# Side-chain requirements at a nanobody interface with a putative ABC transporter ATP-binding protein

The starting design was a 126-residue nanobody that sat against a largely helical patch of a putative ABC transporter ATP-binding protein from Actinomycetes. All structures and binding effects described here, however plausible, were computed rather than measured.

Target sequence: MSLALHGVTFRYDRHGPDVLQDVNLQVAPGRVVGLMAPSGGGKSTLLRIAALLLTPSAGEVSVCGQPVTATGYRVPAVLRRRTSLVAQSPRAATNPRFTLRHIVAEPLCSAAGQLRVDPRRHEERIAELADRVRLSADLLDRHPHQVSDGQLQRAALARALALRPALLLCDEPTAMLDAPTTAVIMRALSDEAGSGAAVLIAAHDRPLLTAVADEVLELGNH

Starting nanobody: EVQLLESGGGLVQAGDSLRLSCAASGRTSSINGMGWFRQAPGKEREFVAAINLLFGWTYYADSVKGRFTISRDNAKNTVYLQMNSLKPEDTAIYYCAARGGFTSNPAAWGDGEAYWGQGTQVTVSS

In silico complex, binder last:
Amino acid sequence: MSLALHGVTFRYDRHGPDVLQDVNLQVAPGRVVGLMAPSGGGKSTLLRIAALLLTPSAGEVSVCGQPVTATGYRVPAVLRRRTSLVAQSPRAATNPRFTLRHIVAEPLCSAAGQLRVDPRRHEERIAELADRVRLSADLLDRHPHQVSDGQLQRAALARALALRPALLLCDEPTAMLDAPTTAVIMRALSDEAGSGAAVLIAAHDRPLLTAVADEVLELGNH
Amino acid sequence: EVQLLESGGGLVQAGDSLRLSCAASGRTSSINGMGWFRQAPGKEREFVAAINLLFGWTYYADSVKGRFTISRDNAKNTVYLQMNSLKPEDTAIYYCAARGGFTSNPAAWGDGEAYWGQGTQVTVSS
């Protein structure tokens, strides 16, 4: 399993309510799992636990067959490079001083041991990624404030795909986007699973999820 | 439960065209992927084409790209495979498949993952 959650429970405050309670979830290589919940029902919290950005209050997390208790910078680099997260807000998830080319290149440069984001050594891969998310060459040289939210989210998706992750986590990746942009993003996610990635997509739109997911799970308010 | 019925197979000469149809019935509202596979005598079943019913995305095996076109009619719960420029190596039983969610991974259409039709024979003489 590329992702396994067993009995995962989480609360932000030891005296507060459980945000997640006894959650069990598995995502195998090449599979898409959809995740639905009421607003405030813990979708983003679950994805951050799966991305190893939050430690669960109880239960176990396994990524790529390995039980993991480390979070953030303590996660081994080999494992971090095998997982990616697409956040709901691309403007909050990208450096506004970078061009889209630099945004896409960042994981490639980091994995290559480069101290600065320098896309010149990665031009072929960047072009492949841009094509997969339908970004024109002209857009790659623009900054976030010069592009639409949909264009920026496609760049953020290209960034998330850059290292060919084994596990791809998507937190409402098409929220507030128009239908053509939604179709581009969903196709890229479906195609990545078709190539062997495990994909977990949180969204509010059940027809959207059922179109690409092998399974749709419901989180409840407890 | 979903049932699939293929039609349109037959005997043709090399260079001819055929159009296969696959009509889905039963609990079709849960189906978002449909496709075609084929099995020649003595060979394993291989992927031909697939379509995502919500978005209309199409995928093809390399051996049929440019010659075959998959399409859909959601109002009739039917998909079609237009086969042009047929070759003797296209001779096979053609199976329609349907599954809940769409995938471009042919291996995810295996037994237990998808519903399958009975098949329709296509024979292309040289």

Residues are numbered sequentially along each chain, not by an antibody scheme. In CDR2, F55 and W57 covered a mostly hydrophobic surface formed by target A183, M186, R187, L208, A211 and V212, while Y59 hydrogen-bonded to target R187 and D191. In CDR3, R99 and E113 formed salt bridges with target D214 and R31, respectively. Each mutant was compared with the parent sequence, meaning the best design up to that point.

## 1. N52G+F55W+F102L

N52 and the backbone of F102 hydrogen-bonded to the target backbone at A211, and F55 lay on the hydrophobic patch. The resulting nanobody was predicted to be a far looser binder than the parent sequence. It could not be placed reliably; a lost hydrogen bond and a bulkier ring may both have contributed.

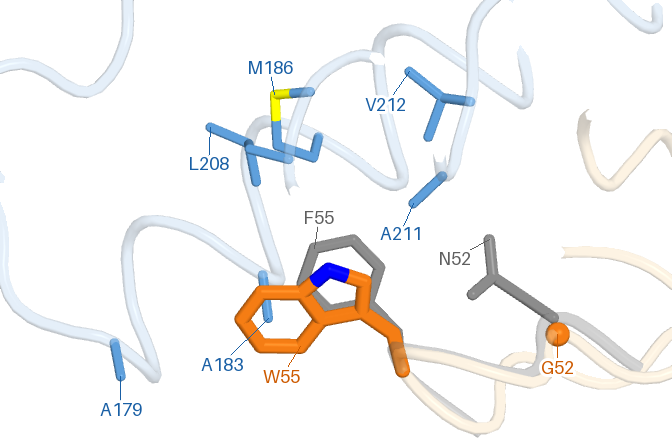
F55W and N52G overlaid on the parent pose near target M186, L208 and A211, with old side chains gray, new ones orange and target residues blue. The close-ups each come from a single predicted structure, whose polar contacts are dashed; the description keeps to bonds found in a majority of the models.

## 2. Y59F+A108K

Y59 bonded to target R187 and D191, whereas A108 only grazed target R31. The substitutions destabilized the modelled complex. The pose was uncertain, but phenylalanine lacks tyrosine's hydrogen-bonding hydroxyl, a plausible cost beside two charged residues.

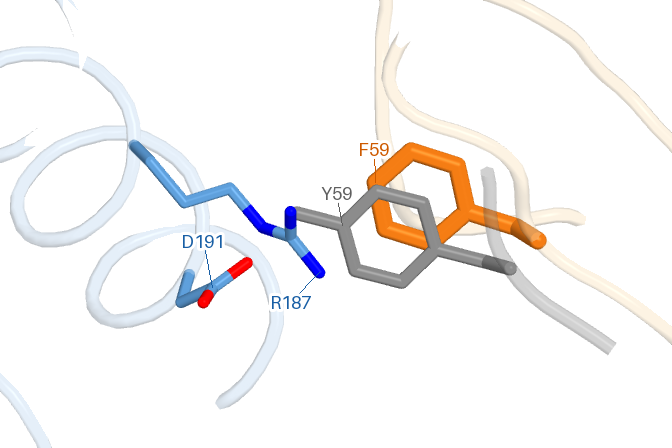
Y59F beside target R187 and D191.

## 3. N32S+L54K+D111G

N32 in CDR1 bonded to the backbone of target T210 and, like L54, rested against target A211; D111 had no lasting contact. This mutant was expected to bind far more strongly and became the parent sequence. S32 and K54 both still touched target A211, and G111 made no steady contact, so the contacts did not explain the gain.

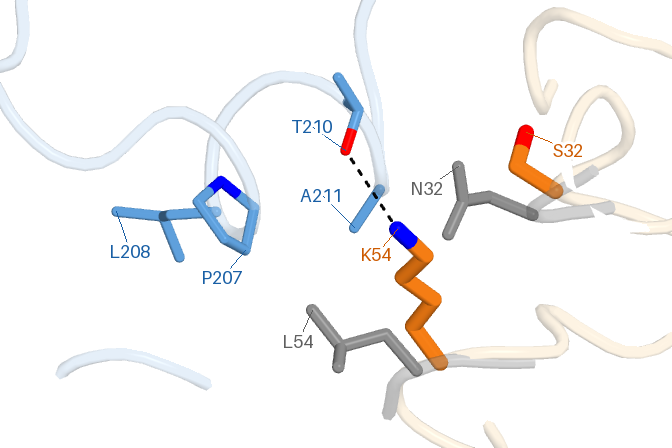
N32S and L54K near target T210 and A211.

## 4. N52P+T58V+F102Y+N105Q

N52 bonded to target A211 and the T58 backbone to target R187, while F102 now only brushed the surface and N105 lay against target G194. For this binder, the substitutions greatly hindered predicted binding. No dependable pose emerged. Proline cannot donate asparagine's hydrogen bond and may have distorted CDR2, although its effect was not isolated.

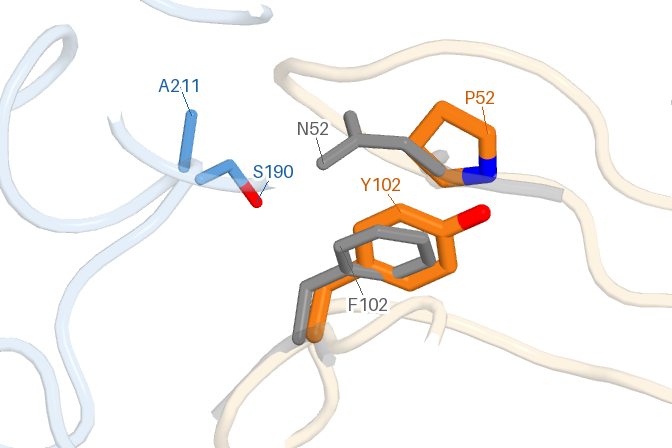
F102Y and N52P overlaid on the parent pose near target S190 and A211.

## 5. T103N+G110L

In CDR3, T103 skimmed target G194, and G110 had no steady partner. The pair yielded a tighter predicted binder and was carried forward. N103 hydrogen-bonded to the backbone of target G30, while L110 remained unengaged. The longer reach of the amide probably helped, though leucine could have influenced the loop.

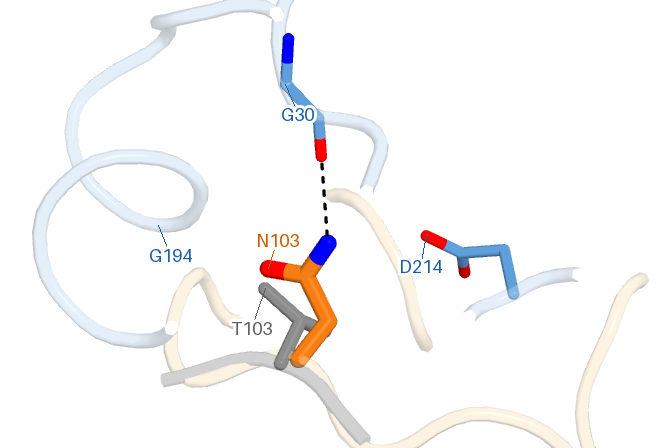
T103N among target G30, G194 and D214.

## 6. S32E+F55I+G101K

S32 and F55 both touched target A211, F55 also covered target A183, M186 and L208, and G101 lay just within reach of target A213 and D214. The computed outcome was a greatly destabilized complex. Its geometry was unresolved; isoleucine may have covered the patch poorly, and the long charged side chains may have crowded it.

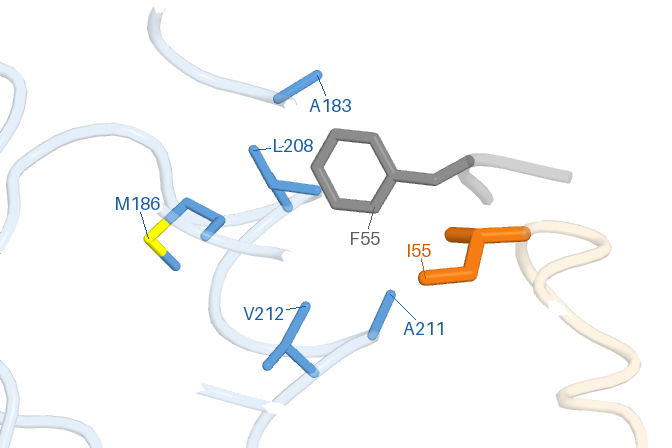
F55I against target A183, M186, L208 and A211.

## 7. G33S+F102M+P106F+A108R

Of these residues, only F102 met the target, lightly, at S190, A211 and V212. The mutant was expected to show stronger binding, and all four substitutions entered the parent sequence. The M102 backbone bonded to target S190 and the backbone of target V212. G101 gained a backbone bond with target A213 and S104 bonded to target D191, although N105 lost a bond to target G194. S33 and F106 made no steady contact, and R108 approached the like-charged target R31. Flexible methionine plausibly let CDR3 settle against the target backbone.

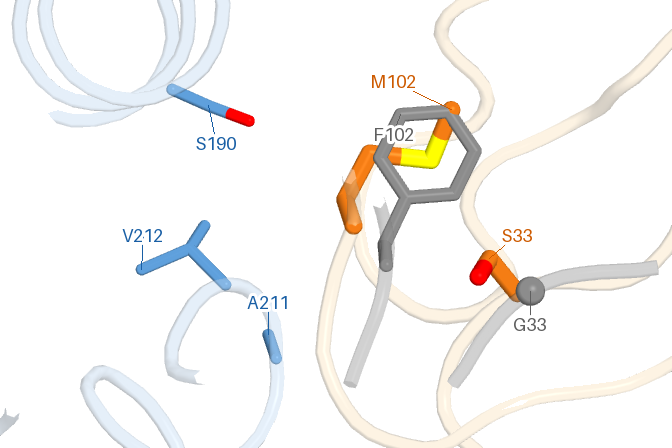
F102M and G33S, with target S190, A211 and V212.

## 8. S32N+M102F+R108G+A114S

S32 bonded to target T210 and M102 to target S190 and V212; R108 lay near target R31, and A114 had no partner. For this nanobody, the substitutions severely hindered modelled binding. N32 kept serine's contacts, and G108 and S114 made none that lasted. F102 merely grazed the target, and the G101 and S104 bonds disappeared, although N103 gained one to target D214. This supported, without proving, the idea that a ring at 102 held the loop away.

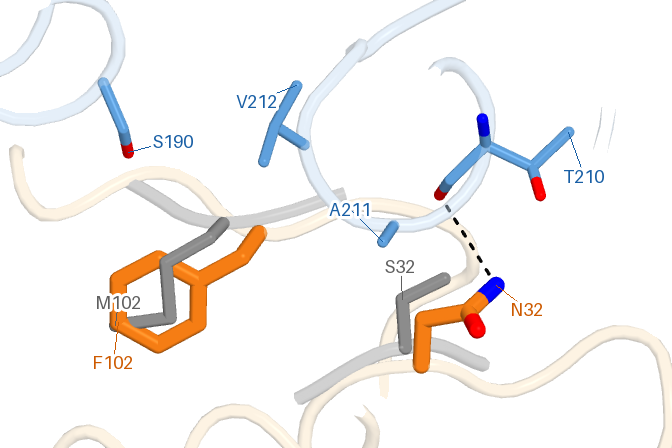
M102F and S32N near target S190, T210, A211 and V212.

## 9. G101L+S104N+R108P

G101 paired with the backbone of target A213, S104 bonded to target D191, and R108 neighboured target R31. The resulting binder was computed to be far looser than the parent sequence. No reliable placement was found. A side chain at 101 may have obstructed backbone pairing, and proline may have reshaped CDR3.

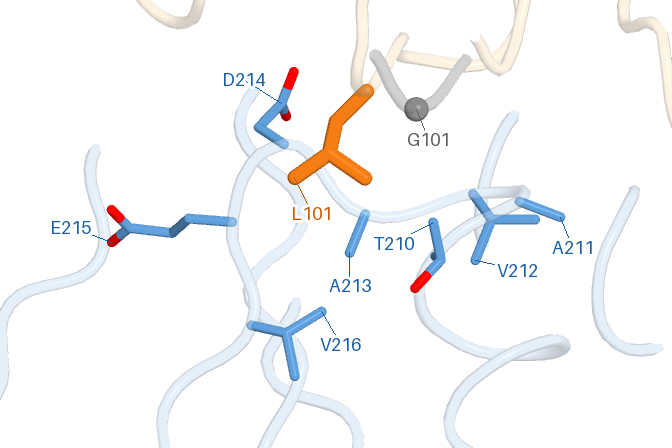
G101L beside target V212, A213 and D214.

## 10. S33G+S104K

S33 had no lasting contact, while S104 bonded to target D191. Together the substitutions strongly destabilized the predicted complex. K104 lay against target D191 and G194 and bonded to target S195, but formed no salt bridge. Despite new contacts elsewhere, Y59 lost target D191 and G101 lost target A213, suggesting that the long lysine displaced its neighbours.

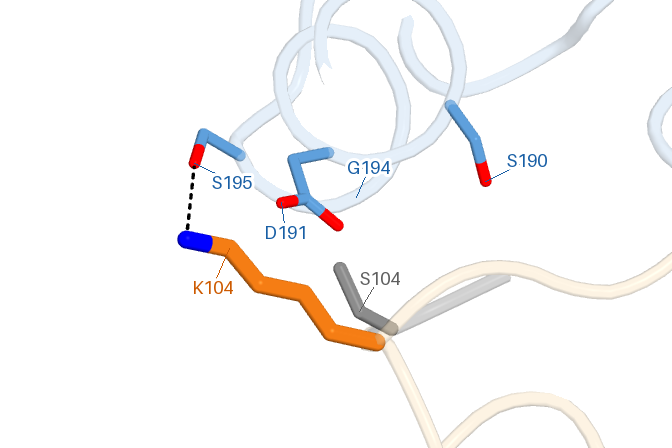
S104K near target D191, G194 and S195.

## 11. K54I+F55I+Y59E+M102V

K54 and F55 rested on the hydrophobic patch, Y59 engaged target R187 and D191, and M102 supplied backbone bonds. Much weaker binding was expected of this mutant. Its pose was indeterminate, but it lacked two interface rings, and glutamate may have been repelled by target D191.

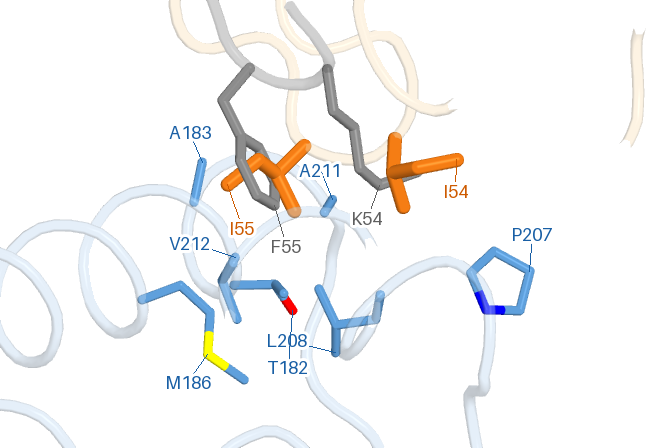
F55I and K54I near target M186, L208 and A211.

## 12. W57F+G101F+S104R

W57 spanned target A183, M186, R187 and V212, while G101 and S104 bonded to target A213 and D191, respectively. In this binder, the combination was predicted to hinder binding severely. The model settled on no trustworthy arrangement, perhaps because two small, closely fitted CDR3 residues had become bulky.

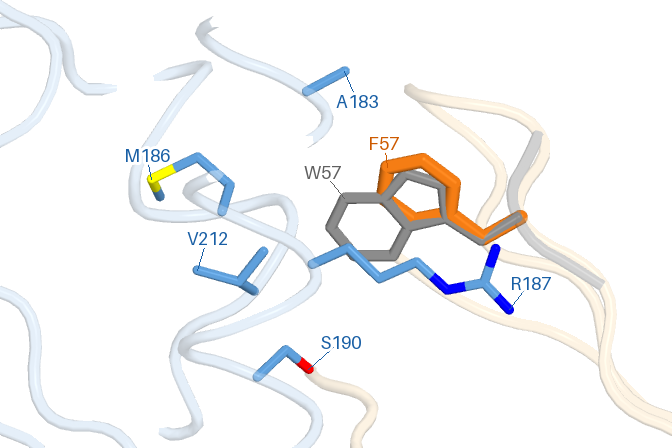
W57F overlaid on the parent pose near target M186, R187 and V212.

## 13. W57Y+R108E

W57 covered the hydrophobic patch, and R108 sat near the positive charge of target R31. These substitutions produced a looser predicted binder than the parent sequence. Y57 bonded to target S190 but lost target A183 and V212, and E108 found no partner. K54 and F55 packed more widely, yet M102, N103 and S104 each lost a hydrogen bond. Losing the broad indole may have outweighed any relief of charge repulsion.

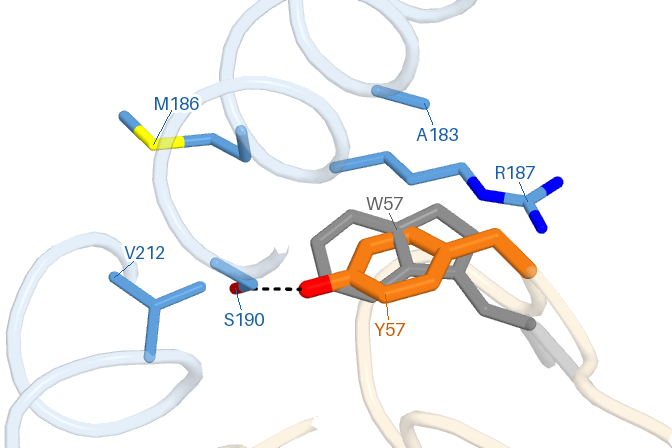
W57Y among target A183, M186, R187, S190 and V212.

## 14. S32Y+N52D+K54L+R99Q

S32, N52 and K54 clustered around target A211, and R99 paired with target D214. The modelled outcome was a far less stable complex. No pose was credible enough to interpret; crowding by tyrosine, loss of the N52 donor and removal of the salt bridge were all possible causes.

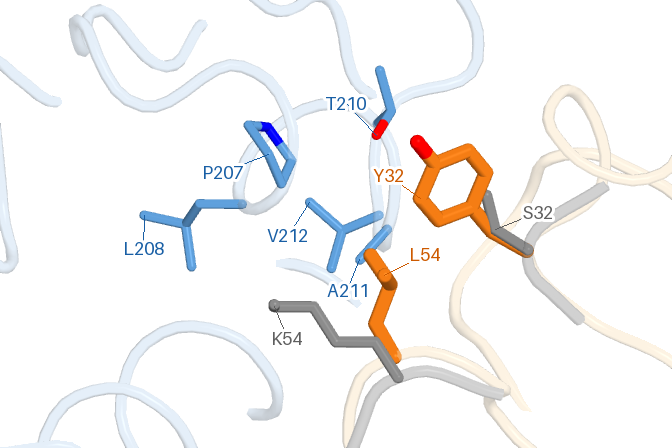
S32Y and K54L overlaid on the parent pose near target T210 and A211.

## 15. R99Y+S104L+E113D

R99 and E113 formed the salt bridges to target D214 and R31, and S104 bonded to target D191. The mutant was expected to bind much more weakly. Y99 kept only a hydrogen bond to target D214, the shorter D113 lost contact, and L104 lay against target D191 and G194 without bonding. The T58 and G101 backbone bonds also vanished, so the cost probably reflected several lost polar interactions.

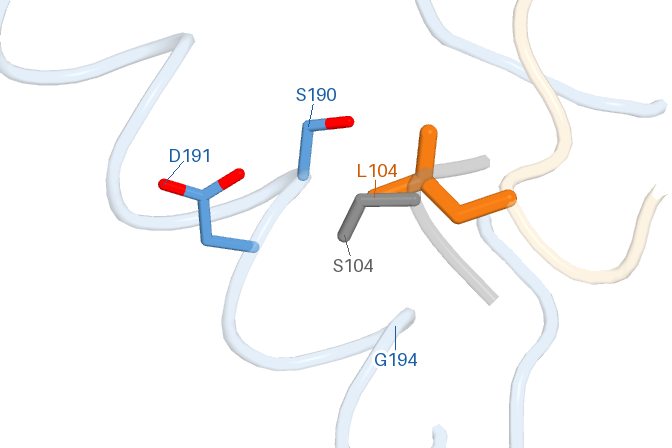
S104L beside target S190, D191 and G194.

## 16. K54N+G101I

K54 touched target A211, and G101 paired with the backbone of target A213. For this binder, the pair greatly hindered computed binding. As in every mutant that replaced G101, no reliable pose remained, suggesting little room for a side chain there, although G101 was never changed alone.

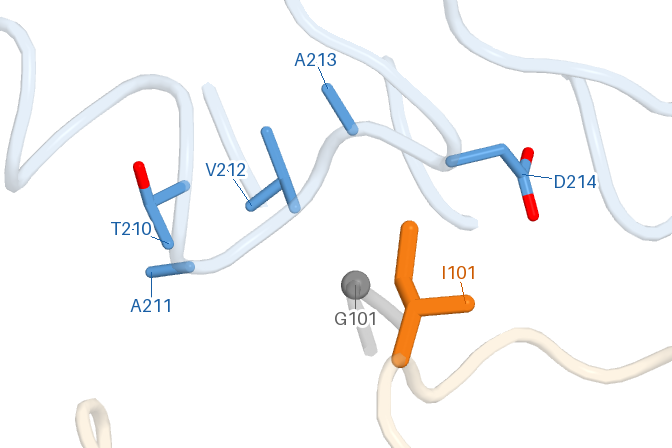
G101I beside target V212, A213 and D214.

## The best design and what the target favored

Mutant 7 was the best design overall, with far better predicted binding than the start. It carried N32S+G33S+L54K+F102M+T103N+P106F+A108R+G110L+D111G.

Final nanobody: EVQLLESGGGLVQAGDSLRLSCAASGRTSSISSMGWFRQAPGKEREFVAAINLKFGWTYYADSVKGRFTISRDNAKNTVYLQMNSLKPEDTAIYYCAARGGMNSNFARWLGGEAYWGQGTQVTVSS

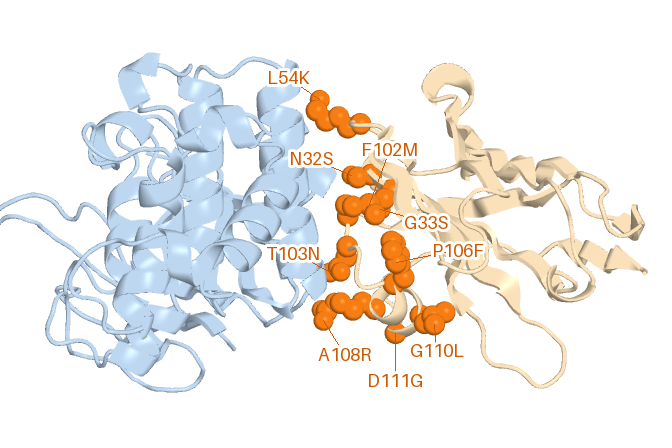
The final complex, with the target pale blue, the binder pale orange and side chains that differ from the start as orange spheres.

Because substitutions always came in groups, preferences at single positions remained inferences. In CDR2, the predictions favored F55 and W57 on the hydrophobic patch, an N52 amide directed at the backbone of target A211, and the Y59 hydroxyl beside target D191. In CDR3, they favored a close backbone approach to target V212 and A213, with glycine at 101, flexible methionine at 102, asparagine at 103 and a small hydroxyl at 104, flanked by the R99 and E113 salt bridges. They disfavored bulk at binder positions 32, 101 and 104, replacement of the CDR2 aromatics, and loss of either charge pair.